The target is a Peroxiredoxin family protein from Pseudomonadota, and the binder is an antibody Fv whose heavy (H:) and light (L:) chains are each numbered sequentially.

Target sequence: MSSKPLYVMLCSGEHEKIQLAAMVASVAAVSDRPVEVFVTMNAVLAFERGKSPAERYQGGHFHEMFKTQNVPDAIELFGQGKMLGEMKMWVCSMVLDLKHWDHDKHLTEDLFDGPMGLAKFLADSEGGELITI

Starting binder, heavy and light chains: VH: EVQLQESGPSLVKPSQTLSLTCSVTGDSITSRLRSWIRKFPGNKLEYMGYISNDGKTTYHPSLKSRISITRDTSKNQYYLQLNSVTTEDTATYYCARGNFKYWGQGTSVTVSS VL: DIVLTQSPATLSVTPGDSVSLSCRASQSVFGLLHWYQQKSHESPRLLIKYASALESGIPSRFSGSGSGTDFTLSINSVETEDFGMYFCQQFPTMKFTFGGGTKLEIK

Predicted complex (target, then binder):
Amino acid sequence: MSSKPLYVMLCSGEHEKIQLAAMVASVAAVSDRPVEVFVTMNAVLAFERGKSPAERYQGGHFHEMFKTQNVPDAIELFGQGKMLGEMKMWVCSMVLDLKHWDHDKHLTEDLFDGPMGLAKFLADSEGGELITI
Amino acid sequence: EVQLQESGPSLVKPSQTLSLTCSVTGDSITSRLRSWIRKFPGNKLEYMGYISNDGKTTYHPSLKSRISITRDTSKNQYYLQLNSVTTEDTATYYCARGNFKYWGQGTSVTVSS
Amino acid sequence: DIVLTQSPATLSVTPGDSVSLSCRASQSVFGLLHWYQQKSHESPRLLIKYASALESGIPSRFSGSGSGTDFTLSINSVETEDFGMYFCQQFPTMKFTFGGGTKLEIK
Repeated sequence: MSSKPLYVMLCSGEHEKIQLAAMVASVAAVSDRPVEVFVTMNAVLAFERGKSPAERYQGGHFHEMFKTQNVPDAIELFGQGKMLGEMKMWVCSMVLDLKHWDHDKHLTEDLFDGPMGLAKFLADSEGGELITI
Repeated sequence: EVQLQESGPSLVKPSQTLSLTCSVTGDSITSRLRSWIRKFPGNKLEYMGYISNDGKTTYHPSLKSRISITRDTSKNQYYLQLNSVTTEDTATYYCARGNFKYWGQGTSVTVSS
Repeated sequence: DIVLTQSPATLSVTPGDSVSLSCRASQSVFGLLHWYQQKSHESPRLLIKYASALESGIPSRFSGSGSGTDFTLSINSVETEDFGMYFCQQFPTMKFTFGGGTKLEIK
């Protein structure tokens, strides 16, 4: 049995919170640890298609520092984690319904594996470690 | 367990195309990013490029005009083509998976007349 | 592009010695740096992930440290099977840059 799966519930739209989630998920995935990320609430808005790093985040004390210090962007880190390791990215189906969005039209291209309900995500997470950011 | 194995010619003439195959067992080549790396005489490693799990490619800028990485998912193989080779392309060529934990054993290629 | 500079180029030691190998990045890599060993006639082997996390199956005499731009691989009490090449690699920008390597050889 390899590493215990990691389940990340990503709720915050703040730049440093999303940045931390991306770092945690990509580091774990690249280390051959299975990772599943559930993007919900405010965090979904950061993944809207067409938004630049300057536009996608909802504040955060580190926002300006990340922009000026050549820090790898969180969306790119999530993408790298999926390409380099075992990572699944899910978006909350309730938020999609509220926004009248399709994940394959309105969210970051080629990042999400599909919509996911909270009940299923929690059930899947019983076999691993669950964190909320 | 994941295994990668390089195969192809050991000698290629200048100006020809170097073609190598990486055969993969133990997982699907679409599960992770697949890379080609080479080691020159003098023990320098150069990352050459990759094919991602969705089939998109990215190449080292110095090689971009003459490198091609492709795959055949039905055979679970991916390939390197390097056009217009010179003696400076003499190296040991490796295929590797995603996080570079799994490497092939390497195949030595000499470019000479 | 991020350049990784390893020093020294060659390090000659006697088994039992403790050694440190340096890797310096031209800009911060935010701790996203790996170390590899390559013995003669073998493929590279991953030793250290993310500057300091030991890969499963690697002896505890290996350790890694550093942050920002300056990273160190340490070998406590070198054994005869440790001789060979050591490479650092940065990881987060999909450019996968390798350092020039350090050769660890018997004195």

All structures here are computed models, and the effects on binding are estimates drawn from them; none has been tested by experiment.

Binding to the target under H:G98K was predicted to be impaired, so the starting design remained the working design. H:G98 sits in CDR-H3, where it made only slight contact with target L84. The model gave no reliable placement for the lysine, so its contacts can't explain the result. One plausible reason is size: glycine has no side chain, and lysine's is long.

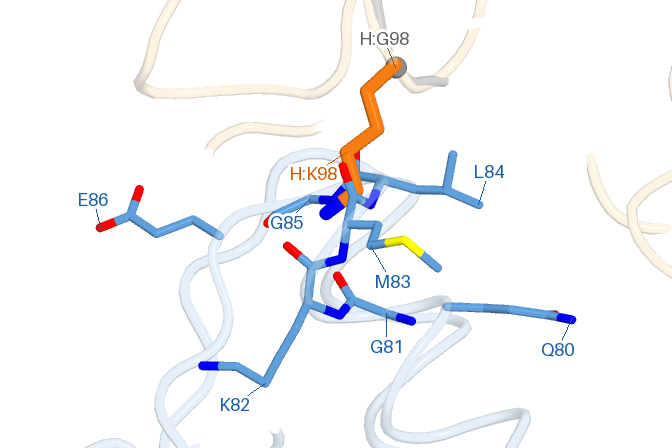
Close-up of H:G98K laid onto the earlier design's pose, with the old side chain in gray, the new one in orange and target residues Q80 to E86 in blue. Here and below, any dashes link polar atoms that lie close in one sampled model; the text follows the consensus of the predictions, so the two can differ.

Next came L:H34R. Affinity for the target was predicted to hold about level, and the working design was kept. This CDR-L1 residue made marginal contact with target V30 as histidine and did the same as arginine. Elsewhere, H:R32 gained a hydrogen bond to the backbone of G85 while H:R97 lost its salt bridge with D32. Those changes may have roughly offset each other.

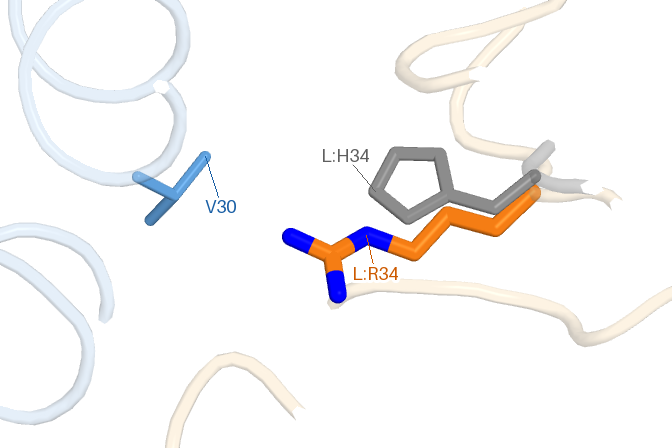
Close-up of L:H34R beside target V30.

The L:M94H mutant was predicted to bind the target less tightly than the working design, and it was set aside. L:M94, in CDR-L3, had been packed against target Q80 and M83. The histidine had no dependable modelled position, so what it touched is unknown. Histidine is more polar than methionine, which probably suits a contact with M83 less well.

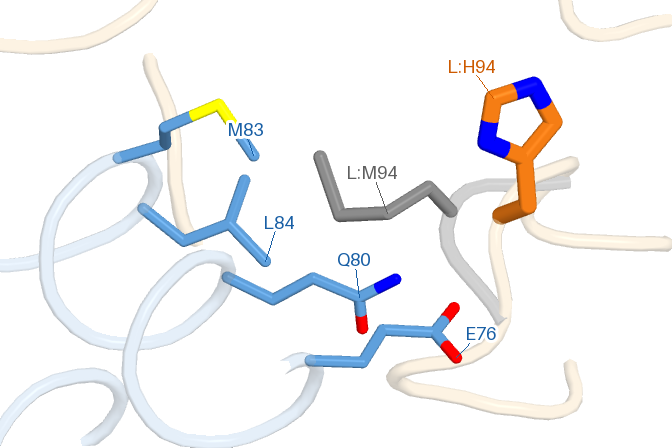
Close-up of L:M94H with target E76, Q80, M83 and L84.

Binding under L:F96S was likewise predicted to be impaired, and the substitution was not carried forward. L:F96 is another CDR-L3 residue, and its ring lay against target L84. Serine is small and polar, so the likely cost was lost hydrophobic contact with that leucine, although the mutant's own pose was too uncertain to show it.

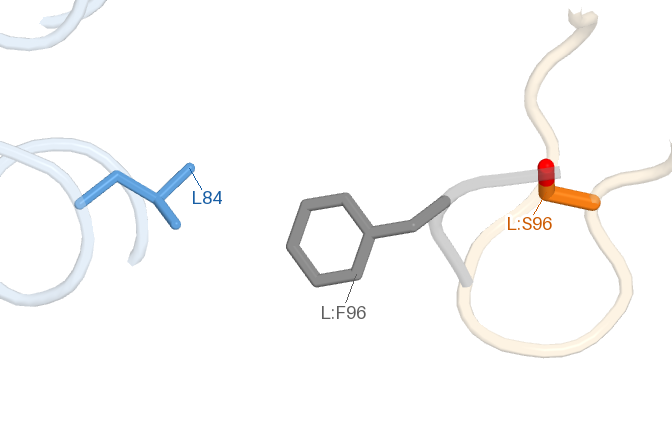
Close-up of L:F96S laid onto the earlier design's pose, with target L84.

The next mutant paired H:G98E with L:Y50L. Affinity for the target was predicted to worsen, and the working design stood. H:G98 had only grazed L84, whereas L:Y50, in CDR-L2, packed against V27 and V30. Neither new side chain was placed with confidence. Swapping tyrosine for leucine gives up an aromatic ring, and the glutamate adds bulk and negative charge, but the pair can't be separated here.

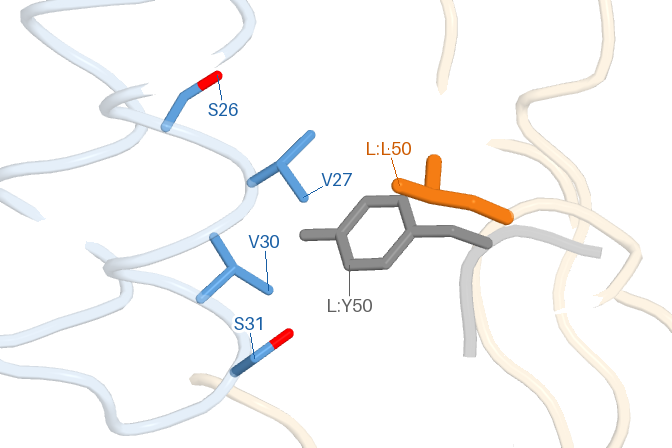
Close-up of L:Y50L laid onto the earlier design's pose, with target S26, V27, V30 and S31.

The L:K49R mutant was predicted to bind the target far more tightly than the working design, and it became the new one. L:49 is a framework position next to CDR-L2. The lysine had only brushed target S31; the arginine packed against S31, hydrogen-bonded to the backbone of V30 and formed a salt bridge with D32. H:R97 lost its own salt bridge with D32 in the process. Both side chains are positive, so charge alone doesn't account for the gain; arginine's larger head group, able to make several polar contacts at once, probably does.

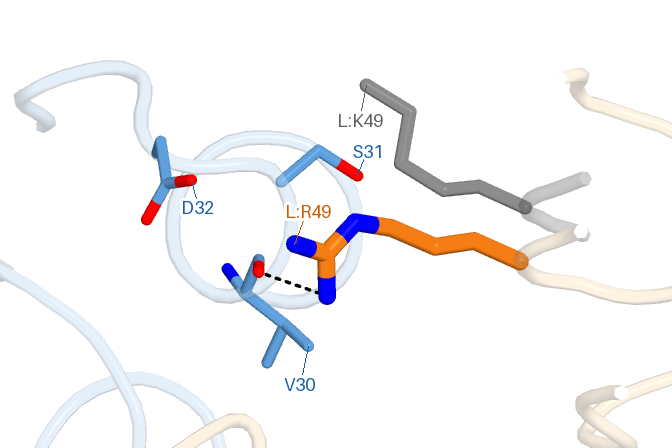
Close-up of L:K49R with target V30, S31 and D32.

With L:R49 in place, binding under H:G98F was predicted to be severely impaired, and the substitution was dropped. The glycine's slight contact with L84 was replaced by a large aromatic side chain that the model couldn't place reliably. As with lysine at this position, lack of room is a reasonable inference, but the contacts don't confirm it.

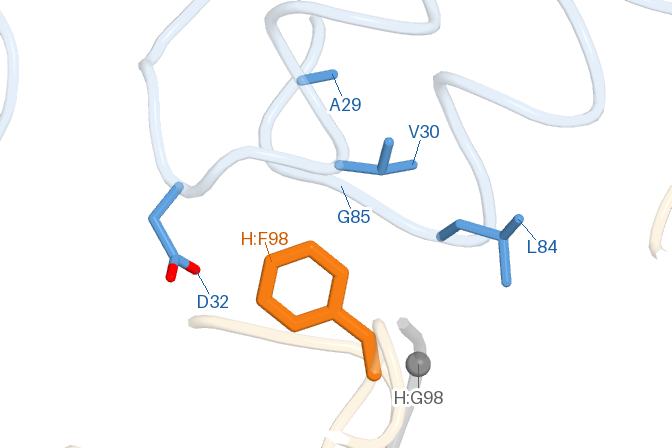
Close-up of H:G98F with target A29, V30, D32, L84 and G85.

Then H:D54N and L:T93R were made together. Affinity for the target was predicted to improve, and both substitutions were carried forward. In CDR-H2, H:D54 had sat near target D110, acid facing acid; asparagine stayed in marginal contact without the negative charge. In CDR-L3, L:T93 had barely met Q80, while the arginine formed a salt bridge with E76 and hydrogen bonds to N70, including its backbone. Both changes make sense electrostatically, but the gain belongs to the pair.

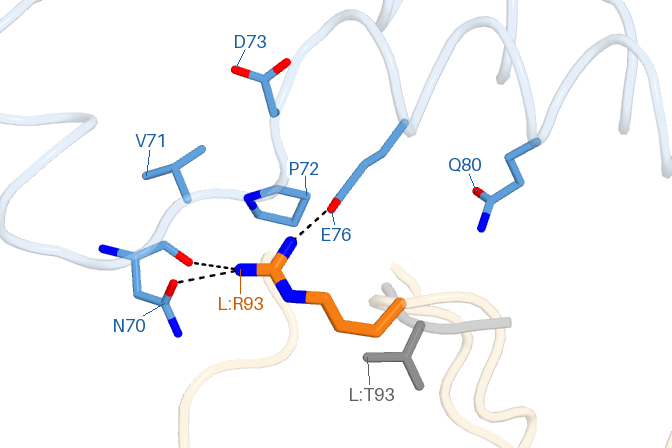
Close-up of L:T93R with target N70, V71, P72, D73, E76 and Q80.

The mutant combining H:R32F and L:F96P was predicted to bind the target less tightly than the working design, which stayed as it was. H:R32, in CDR-H1, had packed against G85 and E86; phenylalanine kept only E86, and it can't pair with that residue's charge. L:F96 had packed on L84, whereas proline made only slight contact with M83. L:M94 also lost its packing on L84, and L:R93 a hydrogen bond to N70. Which substitution did more harm is unresolved.

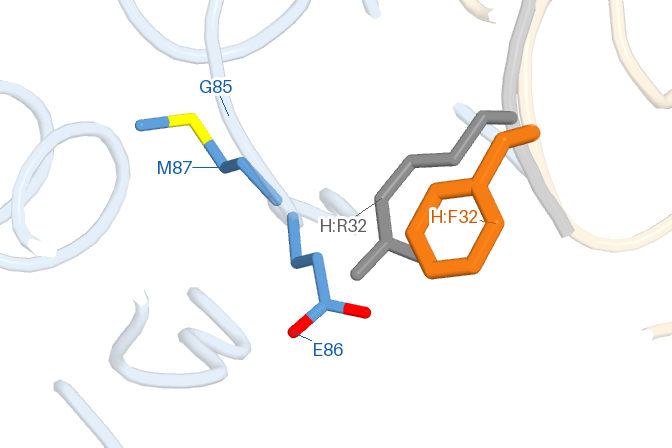
Close-up of H:R32F, the old binder laid onto the new pose, with target G85, E86 and M87.

Binding under H:N99Y was predicted to be severely impaired, so asparagine was retained. This CDR-H3 residue had packed on V30, hydrogen-bonded to D32 and to the backbone of V30, and shared a backbone-to-backbone hydrogen bond with L84. Tyrosine kept only the packing on V30. H:Y50 gained contact with M83, evidently too little to compensate. The bulkier side chain probably could not keep asparagine's compact set of polar contacts.

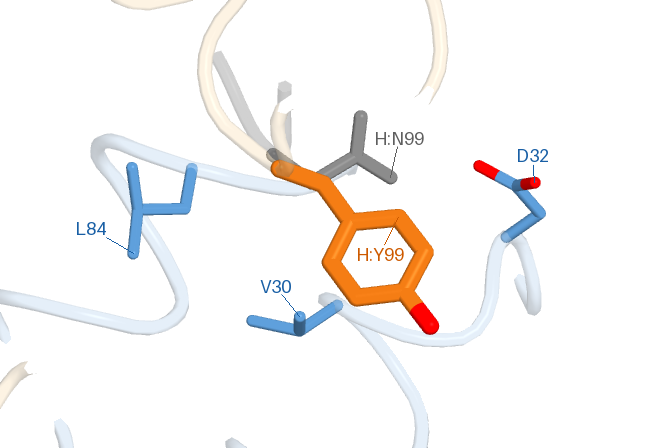
Close-up of H:N99Y with target V30, D32 and L84.

H:R32G was next tried with L:M94N. Affinity for the target was predicted to worsen greatly, and neither substitution was kept. The glycine lost H:R32's packing on G85 and E86, retaining a marginal contact with M83. The asparagine held no stable contact where methionine had packed on Q80, M83 and L84. H:R97 regained its salt bridge with D32, but that did not rescue the mutant. Two sizeable side chains were lost at once, so the damage can't be apportioned.

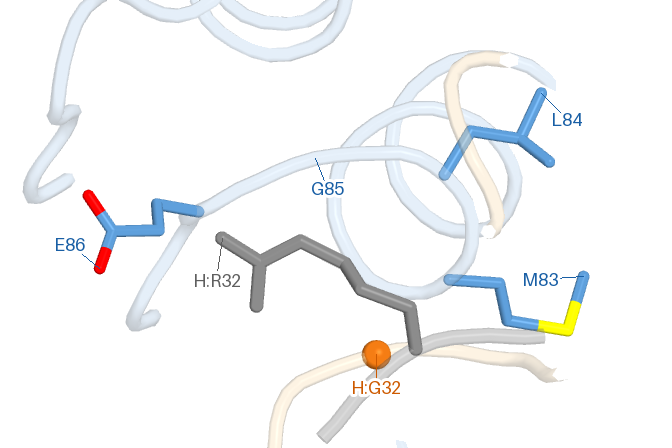
Close-up of H:R32G with target M83, L84, G85 and E86.

The L:P92L mutant was predicted to bind the target more tightly than the working design, and it took over that role. In CDR-L3, the proline had no lasting contact with the target at this stage; leucine packed on P72, a natural hydrophobic match. Nearby, L:Y50 gained a hydrogen bond to the backbone of S26, L:F91 packed on Q80 and H:Y50 on M83, while H:L33 lost its packing on L84.

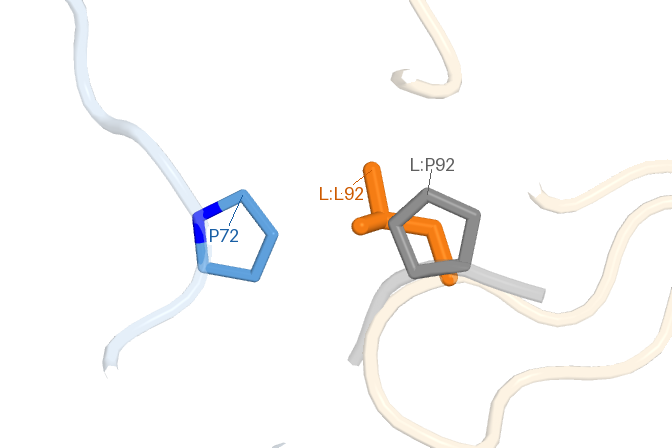
Close-up of L:P92L with target P72.

Binding under L:L92G was predicted to be impaired, and leucine stayed. Glycine has no side chain to reach P72, so that contact disappeared. L:R93 packed on P72 instead, but apparently did not make up the difference.

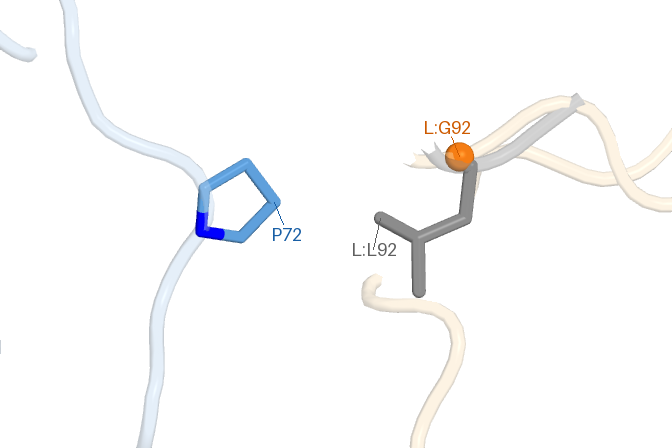
Close-up of L:L92G with target P72.

A further mutant carried L:R93H and L:F96R. Affinity for the target was predicted to worsen, and the working design was unchanged. The histidine still hydrogen-bonded to N70 and E76 and packed on P72 and E76, but the arginine's salt bridge with E76 was gone. At L:96, arginine only skimmed L84, where phenylalanine had packed. Contacts made by H:R32, H:Y50 and H:N99 were lost as well. The weaker hydrophobic contact at L84 may have contributed, though the two substitutions weren't tested apart.

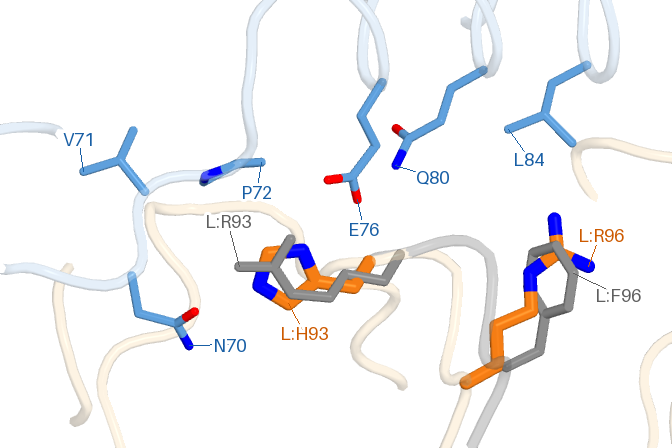
Close-up of L:R93H and L:F96R with target N70, V71, P72, E76, Q80 and L84.

The L:F30L mutant was predicted to bind the target less tightly than the working design, and it was not adopted. L:F30, in CDR-L1, had packed across N70, V71 and P72; the smaller leucine, with no aromatic ring, reached only P72. New contacts from H:N53 and L:R93 were offset by the loss of L:Y50's hydrogen bond to S26 and L:F91's contacts with Q80.

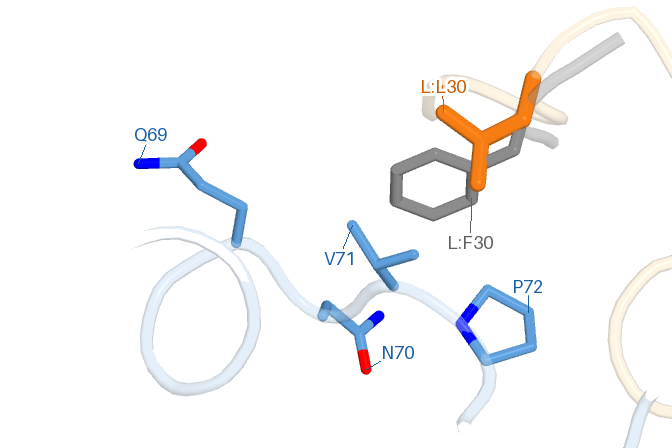
Close-up of L:F30L with target Q69, N70, V71 and P72.

The best design overall therefore carries H:D54N, L:K49R, L:P92L and L:T93R, and is predicted to bind far more tightly than the starting one.

Final binder, heavy and light chains: VH: EVQLQESGPSLVKPSQTLSLTCSVTGDSITSRLRSWIRKFPGNKLEYMGYISNNGKTTYHPSLKSRISITRDTSKNQYYLQLNSVTTEDTATYYCARGNFKYWGQGTSVTVSS VL: DIVLTQSPATLSVTPGDSVSLSCRASQSVFGLLHWYQQKSHESPRLLIRYASALESGIPSRFSGSGSGTDFTLSINSVETEDFGMYFCQQFLRMKFTFGGGTKLEIK

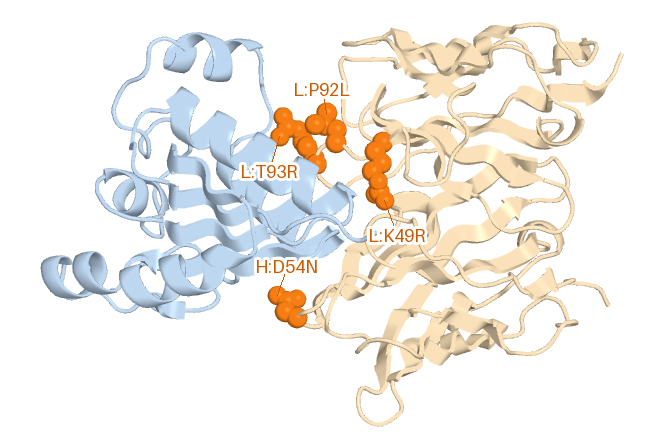
The whole final complex, target in pale blue and binder in pale orange, with the side chains that differ from the start as orange spheres.

The predictions favor a binder that answers this target's acidic residues with positive charge and its hydrophobic patches with well-fitted nonpolar side chains. L:49 is the clearest case: arginine beside D32 far outperformed lysine. L:R93 facing E76 and H:R32 facing E86 fit the same pattern, though both were tested only alongside other changes. H:K56 with D110 and H:K101 with D32 also match it, but were never varied. Near D110, a neutral H:N54 looks preferable to an acid, with the same caveat.

Among the nonpolar contacts, L:92 favors leucine over proline or glycine against P72, and L:30 favors phenylalanine over leucine. L:94 favors methionine over histidine, and L:96 phenylalanine over serine, both near the M83 and L84 surface. L:Y50 against V27 and V30 is probably worth keeping, though its one replacement was tested in a pair.

In CDR-H3, H:N99 is best left as asparagine, and H:G98 as glycine: lysine and phenylalanine each did worse there, as did glutamate in a pair. L:34 appears tolerant, at least of arginine. What to avoid, then, is bulk at H:98, acids facing D110, and small or polar replacements where the light chain packs on M83 and L84.